# Fitting a nanobody around a methionine

A methionine sits on a loop of our target, the sulfur carrier subunit of molybdopterin synthase from Gammaproteobacteria. Its flexible, oily side chain lies at the center of the site our nanobody covers.

Target: MTIKLCFFARFREKLAINEESYTLESTTCTVEQLLMQLAARGEVWSSLFDGSQNVLVAINQNMATLTSSVSDGDEVAFFPPVTGG

Starting nanobody: QVQLQESGGGLVAAGGSLRLSCAASGNIDSIWLMGWYRQAPGKERELVASILFDGSTNYADSVKGRFTISRDNAKNTVYLAMASLKPEDTAVYYCAAKNLTLREYLRGDYAGADYWGQGTQVTVSS

Predicted structure:
């Protein structure tokens, strides 16, 4: 499957990219599995997605959980929690 | 395709306690916001408490310090622990769930719900 990754705030800044077309051979993928695959890229990706930082995910403009499924053609956004309040 | 099943309502004396439960089933993976509303006879349905998937909570002023909302993500269940109950708390309590959009999350706009339970009666006698 092919999905669009979108990076915001500190993720966009540290990666120096705002979006990426991402291709998976699998037909099934959860948000948690996707995060692990991105962290496996090493370097900056590991520091952002290895679980040491809070990452929120939205799929097609809707907030997602770690168990949410990603489907072919989805847009998946990555951003930090809104802090302070 | 989300189903919400409430339980735990009933009759209780003023000053007493009840614990409401709401189990969610169906396509629940995108449910970020869950909560409780209540509606007394002749009044509009009002938010009582809400909880985000990340554990952040919000309470109506009338219930702060007396009610506690919690969430068990493994069971897809939200709870409302109600203590120091007053006759004014008498209402039908509705479980609510919402697919929260990114925009709503960023704005902190959590009004409304996409799915409702059937309601459970809570009656507080004086």
């Amino acid at each position: 499957m092919t999905i669009k990754l979108c990076f915001f705030a500190r993720f966009r800044e540290k990666l120096a990219i705002n979006e990426e077309s991402y291709t998976l051979e699998s037909t099934t993928c959860t948000v948690e599995q996707l995060l692990m695959q991105l962290a496996a890229r090493g370097e900056v990706w590991s520091s952002l997605f290895d679980g040491s930082q809070n990452v929120l995910v939205a799929i097609n403009q809707n907030m997602a959980t770690l168990t949410s499924s990603v489907s072919d053609g989805d847009e998946v956004a990555f951003f930090p929690p809104v802090t302070g309040g | 395709q989300v189903q919400l099943q409430e339980s735990g309502g009933g009759l209780v004396a003023a000053g007493g306690s009840l614990r409401l439960s709401c189990a969610a089933s169906g396509n629940i993976d995108s449910i970020w916001l869950m909560g409780w509303y209540r509606q007394a006879p002749g009044k509009e349905r009002e938010l009582v408490a809400s909880i985000l998937f990340d554990g952040s909570t919000n309470y109506a002023d009338s219930v702060k310090g007396r009610f506690t909302i919690s969430r068990d993500n493994a069971k897809n269940t939200v709870y409302l622990a109600m203590a120091s109950l007053k006759p004014e708390d008498t209402a039908v309590y509705y479980c609510a769930a919402k697919n929260l959009t990114l925009r709503e999350y960023l704005r902190g706009d959590y009004a409304g719900a996409d799915y409702w339970g059937q309601g459970t009666q809570v009656t507080v006698s004086s």

Numbering runs sequentially along each chain, without an antibody scheme. Every structure here is computed, and every binding outcome is inferred from those models rather than measured.

The methionine is the target's Met63. Its loop runs from Gln61 to Ser68, beside the strand residues Leu56, Ala58 and Phe79 and a loop carrying Val82. Each design is compared with the parent sequence, meaning the best so far.

## L100H

Does L100H weaken or strengthen the predicted association?

Prediction: Weakens it. The binder's Leu100, in CDR3, rests against the target's Met63, and their backbones share a hydrogen bond. With histidine, no reliable complex emerges. A polar ring may suit the methionine less well.

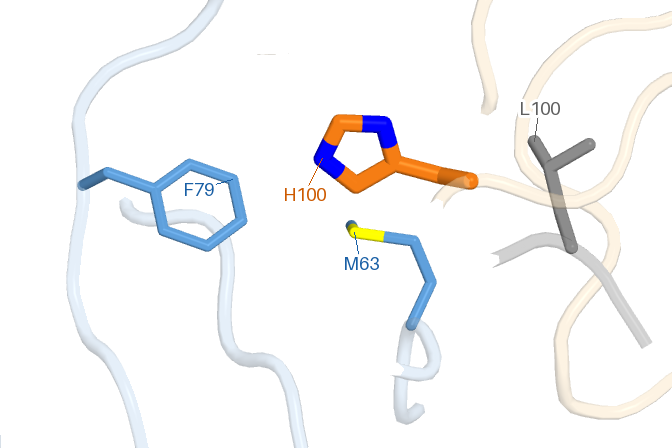
L100H near the target's Met63 and Phe79, with the old side chain gray, the new one orange and target residues blue. Dashes in these pictures mark polar contacts in a single prediction; the discussion ignores those that don't recur across predictions.

## L100F and L102P

Does this pair enhance predicted affinity over the parent sequence?

Prediction: No, it is diminished. The binder's Leu102 contacts the target's Ala58, Gln61 and Phe79 and bonds to Gln61 backbone to backbone. The variant's placement is uncertain. Proline lacks a backbone NH and could disrupt that pairing, but phenylalanine might also crowd Met63.

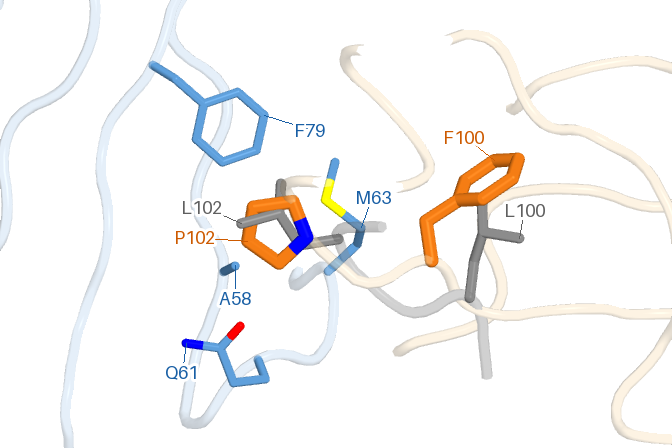
L102P and L100F with the target's Ala58, Gln61, Met63 and Phe79.

## W32V

Is modelled binding worse or better with W32V?

Prediction: Worse. The binder's Trp32, in CDR1, covers the target's Leu56, Met63 and Ala64 and hydrogen-bonds to the Ala64 backbone. Valine is much smaller and has no side-chain donor, which may be why it yields no dependable model.

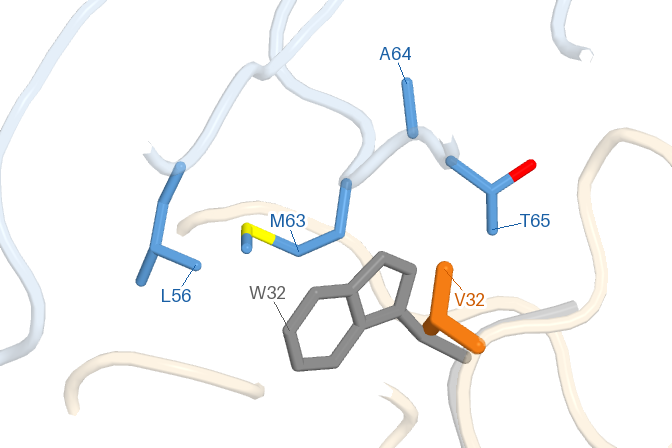
W32V with the target's Leu56, Met63, Ala64 and Thr65.

## S30W and L106I

Would the binder be expected to bind better or worse after S30W and L106I?

Prediction: Worse, apparently. The binder's Ser30 only grazes the target's Met63, as Leu106 does Val82. The variant finds no clear position. Tryptophan may be too bulky here, though the isoleucine could also matter.

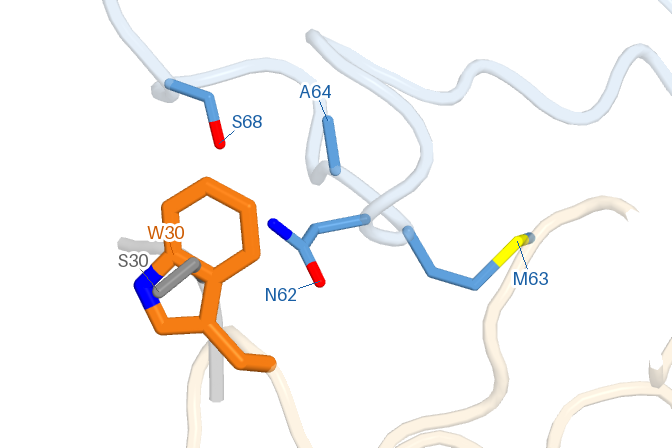
S30W with the target's Asn62, Met63, Ala64 and Ser68.

## W32Q

Does W32Q weaken or strengthen the modelled association?

Prediction: Weakens it. Glutamine can donate a hydrogen bond, but lacks the broad face that Trp32 lays over the target's Leu56 and Met63. The resulting complex is too uncertain to read.

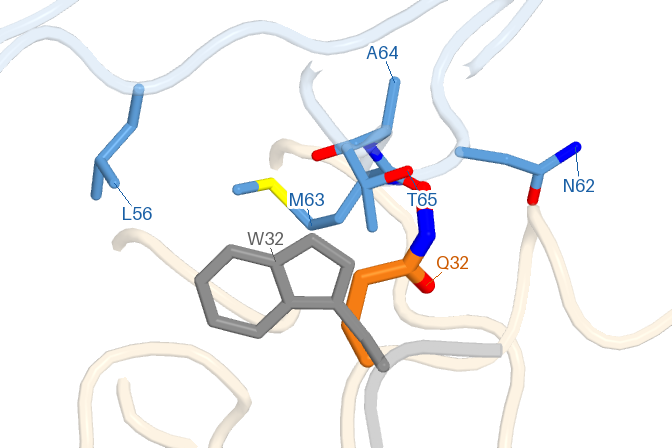
W32Q with the target's Leu56, Asn62, Met63, Ala64 and Thr65.

## L102H

Does L102H enhance predicted affinity?

Prediction: Yes, it is enhanced. Like leucine, histidine contacts the target's Ala58, Gln61 and Phe79 and keeps the backbone bond to Gln61. The unchanged contacts don't explain the gain. His102 joins the parent sequence.

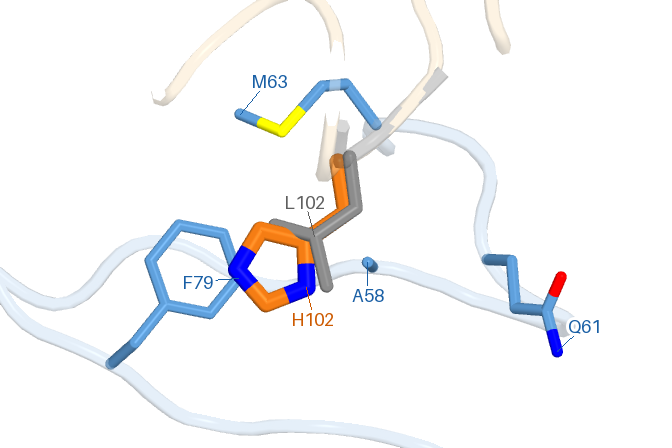
L102H with the target's Ala58, Gln61, Met63 and Phe79.

## F53Y

Is predicted binding worse or better with F53Y?

Prediction: Better. The binder's Phe53, in CDR2, lies against the target's Thr65. Tyrosine keeps that contact and adds a hydrogen bond to the Leu66 backbone, plausibly the source of the gain. The binder's Asp29 also picks up a bond to the target's Thr67. Tyr53 is carried forward.

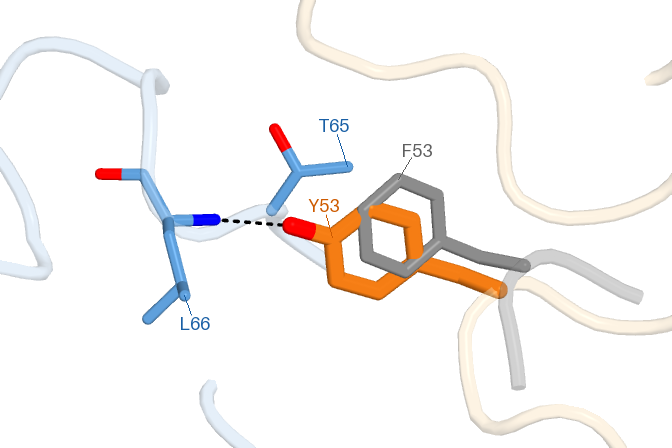
F53Y with the target's Thr65 and Leu66.

## Y53I and H102L

Should the binder bind better or worse after Y53I and H102L?

Prediction: Far worse. Isoleucine still touches the target's Thr65 but loses the bond to Leu66. Leucine keeps histidine's contacts, though it was the weaker of the two earlier. Both swaps may contribute.

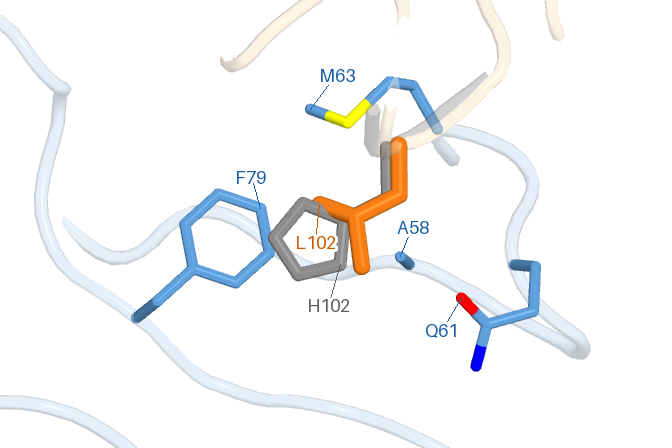
H102L with the target's Ala58, Gln61, Met63 and Phe79.

## N99Y and H102V

Do these swaps weaken or strengthen the predicted association?

Prediction: They strengthen it. The binder's position 99 makes no lasting target contact with either residue. Val102 keeps its backbone bond and contact with Gln61, while trading Ala58 and Phe79 for Met63. Elsewhere, the binder's Ser30 gains a hydrogen bond to the target's Ser68.

Valine's branched side chain favors an extended backbone, which may suit this pairing, but neither swap can take sole credit. Both enter the parent sequence.

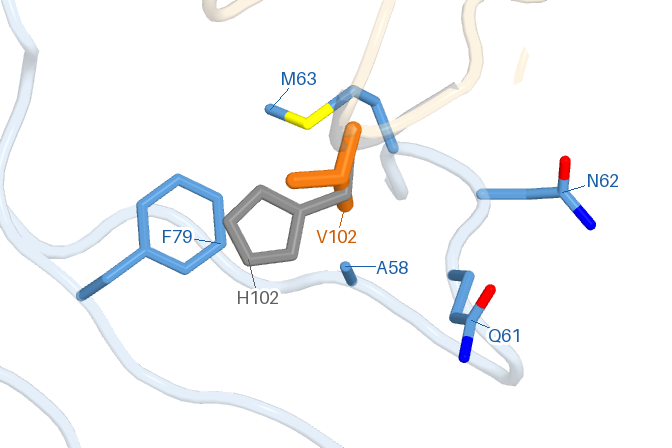
H102V with the target's Ala58, Gln61, Asn62, Met63 and Phe79.

## I28T and S30G

Does this pair enhance computed affinity?

Prediction: Yes, it is enhanced. The binder's position 28 has no stable target contact before or after. Gly30 keeps serine's backbone bond to the target's Thr65 but gives up the bond to Ser68. Contacts alone don't explain the gain; glycine may let CDR1 bend more comfortably. Both swaps are kept.

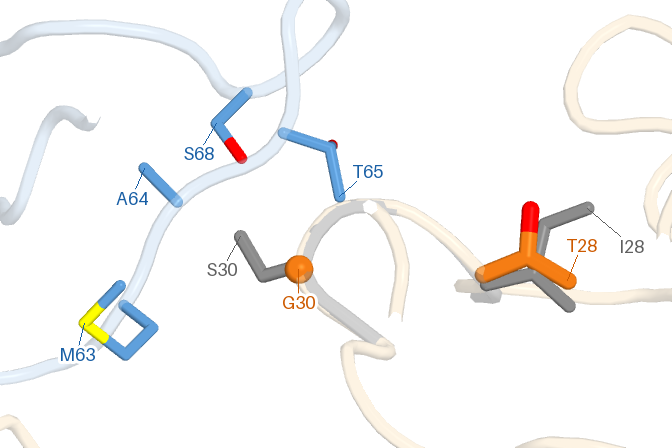
S30G and I28T with the target's Met63, Ala64, Thr65 and Ser68.

## W32Q and A111S

Is modelled binding worse or better with W32Q and A111S?

Prediction: Much worse. Gln32 still touches the target's Met63 and bonds to the Ala64 backbone, but loses tryptophan's packing against Leu56 and Ala64. The binder's Leu100 also loses its packing against Met63. Position 111 makes no consistent target contact either way.

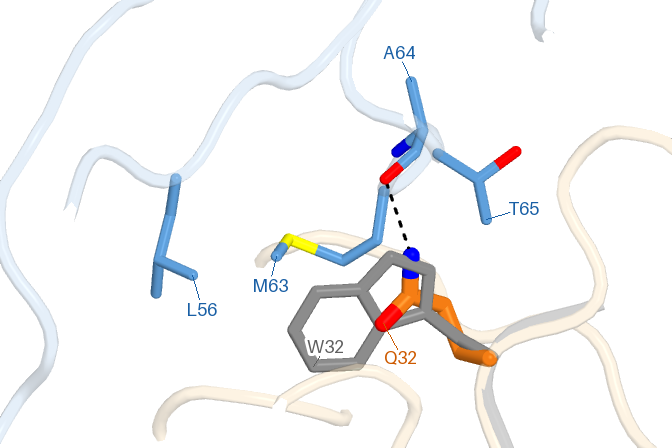
W32Q with the target's Leu56, Met63, Ala64 and Thr65.

## Y53I and V102L

Would we expect better or worse binding after Y53I and V102L?

Prediction: Far worse. Isoleucine removes the hydroxyl that reaches the target's Leu66, and leucine lengthens the side chain beside Gln61 and Met63. No trustworthy complex forms, and the swaps' effects cannot be separated.

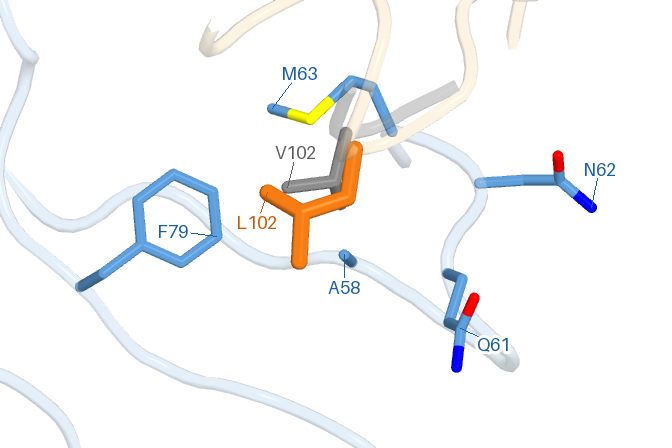
V102L with the target's Ala58, Gln61, Asn62, Met63 and Phe79.

## W32Q on the current parent sequence

Does W32Q alone weaken or strengthen the predicted association?

Prediction: Weakens it greatly, without any help from A111S. Glutamine again keeps the Met63 contact and the Ala64 hydrogen bond while losing the packing on Leu56 and Ala64. This suggests that tryptophan's broad surface matters beyond its hydrogen bond.

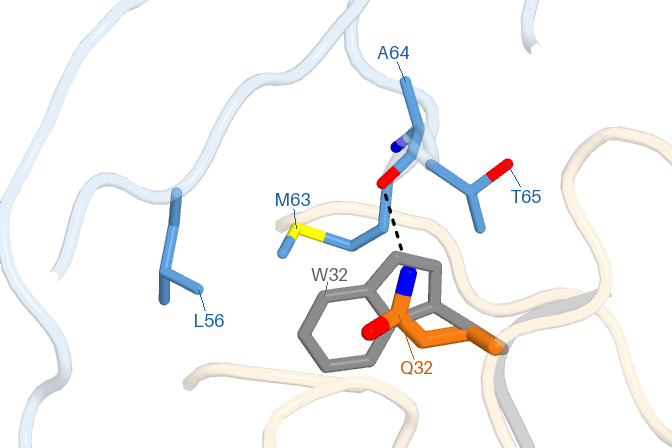
W32Q with the target's Leu56, Met63, Ala64 and Thr65.

## G30S and M34V

Does this pair enhance predicted affinity?

Prediction: No, it is diminished. Ser30 keeps the backbone bond to the target's Thr65 and restores the bond to Ser68. The binder's position 34 has no regular target contact in either form. An extra hydrogen bond evidently guarantees nothing, although M34V could be responsible by altering the nanobody's own packing.

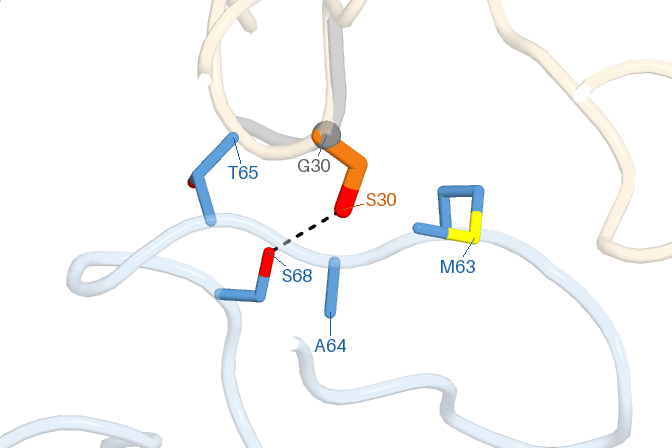
G30S with the target's Met63, Ala64, Thr65 and Ser68.

## D54W

Is computed binding worse or better with D54W?

Prediction: Far worse. The binder's Asp54, in CDR2, only brushes the target's Leu56, and tryptophan does no more. The contacts leave the drop unexplained; perhaps aspartate supports the loop carrying Tyr53.

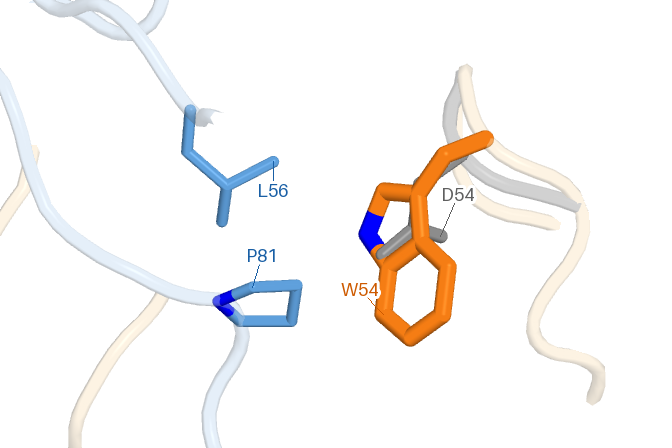
D54W with the target's Leu56 and Pro81.

## V102Y

Should the binder bind better or worse after V102Y?

Prediction: Worse, apparently. Tyrosine keeps valine's backbone bond to the target's Gln61 and its contacts with Gln61 and Met63, and also reaches Phe79. Touching more of the target brings no benefit here, possibly because the large ring fits awkwardly.

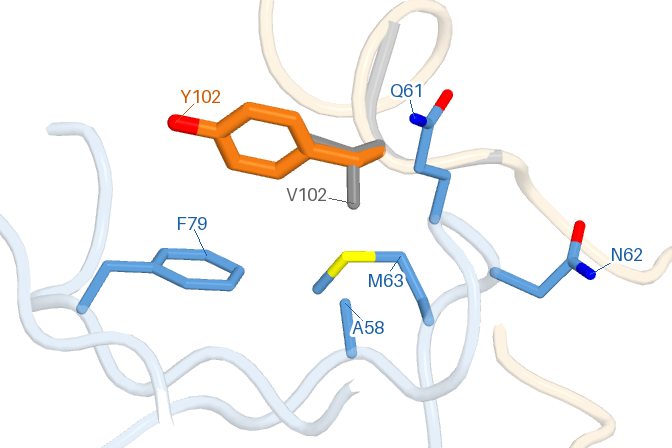
V102Y with the target's Ala58, Gln61, Asn62, Met63 and Phe79.

## Y105E

Does Y105E weaken or strengthen the modelled association?

Prediction: Weakens it sharply. The binder's Tyr105, in CDR3, nestles among the target's Leu56, Met63, Phe79 and Val82 and hydrogen-bonds to the Val82 backbone. Glutamate gives no reliable placement. Losing the ring and bringing charge to an oily patch are both likely costs.

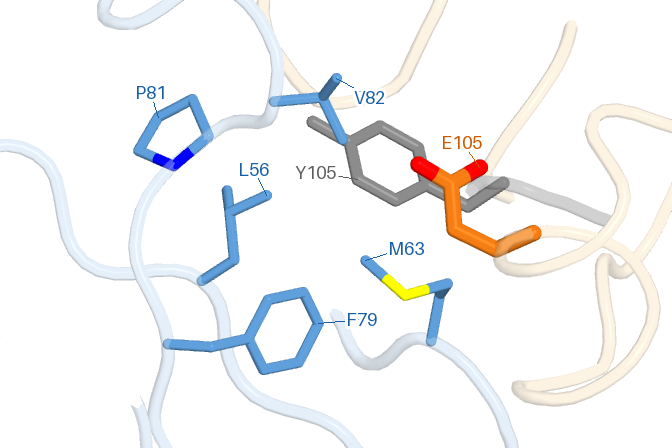
Y105E laid onto the earlier design's pose, with the target's Leu56, Met63, Phe79, Pro81 and Val82.

## Y105L

Does Y105L enhance predicted affinity?

Prediction: No, it is greatly diminished. Leucine is hydrophobic, yet this complex is also unresolved. Oiliness alone seems insufficient without tyrosine's reach, flat ring or bond to the target's Val82.

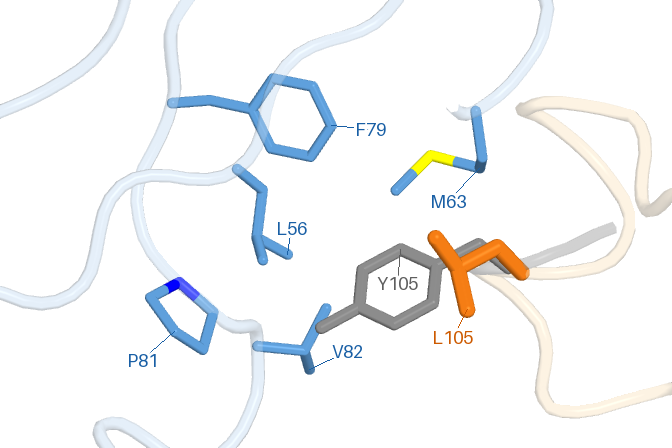
Y105L laid onto the earlier design's pose, with the target's Leu56, Met63, Phe79, Pro81 and Val82.

## G30D and Y105A

Is predicted binding worse or better with G30D and Y105A?

Prediction: Much worse, with no convincing complex. Alanine removes the ring from the target's hydrophobic patch, while aspartate adds charge where Gly30 bonds to Thr65. The other swaps at 105 suggest that losing tyrosine could suffice, but G30D's share is unknown.

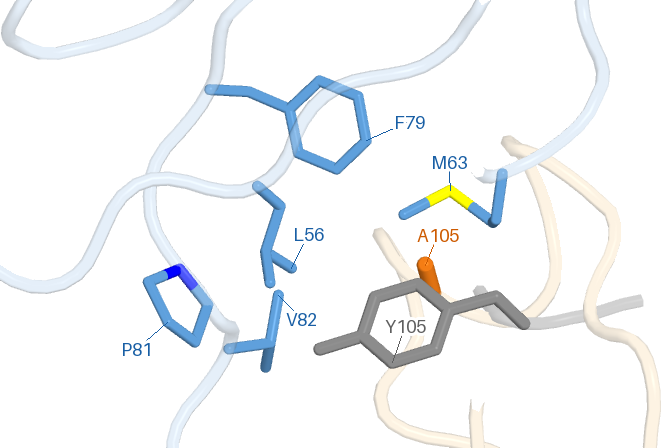
Y105A with the target's Leu56, Met63, Phe79, Pro81 and Val82.

## What this target wants

The best design carries I28T, S30G, F53Y, N99Y and L102V. It is predicted to bind far better than the start, with a confidently modelled interface.

Final nanobody: QVQLQESGGGLVAAGGSLRLSCAASGNTDGIWLMGWYRQAPGKERELVASILYDGSTNYADSVKGRFTISRDNAKNTVYLAMASLKPEDTAVYYCAAKYLTVREYLRGDYAGADYWGQGTQVTVSS

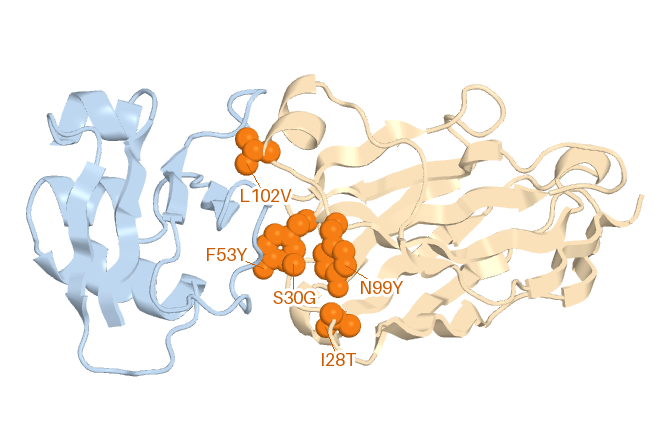
The final complex, with the target pale blue, the binder pale orange and side chains that differ from the start as orange spheres.

The predictions favor surrounding the target's Met63 with large aromatics that also hydrogen-bond to its neighbors' backbones. The binder's Trp32 covers Leu56, Met63 and Ala64, while Tyr105 occupies the patch extending to Phe79 and Val82. Every replacement tried at either position fares worse.

Along CDR3, the models favor Leu100 against Met63 and backbone pairing from positions 100 and 102 to the target's Met63 and Gln61. At 102, histidine beats leucine, and valine, which arrives together with Tyr99, beats tyrosine.

At the polar end of the site, they favor Tyr53, whose ring meets the target's Thr65 and whose hydroxyl reaches the Leu66 backbone. The binder's Asp29 bonds to Thr67, and Gly30, introduced with Thr28, bonds to Thr65 through its backbone.

The predictions argue against shrinking the aromatic anchors, placing histidine at 100 or putting tryptophan at 54. Proline at 102 and tryptophan at 30 are also suspect, though each appears only alongside another swap.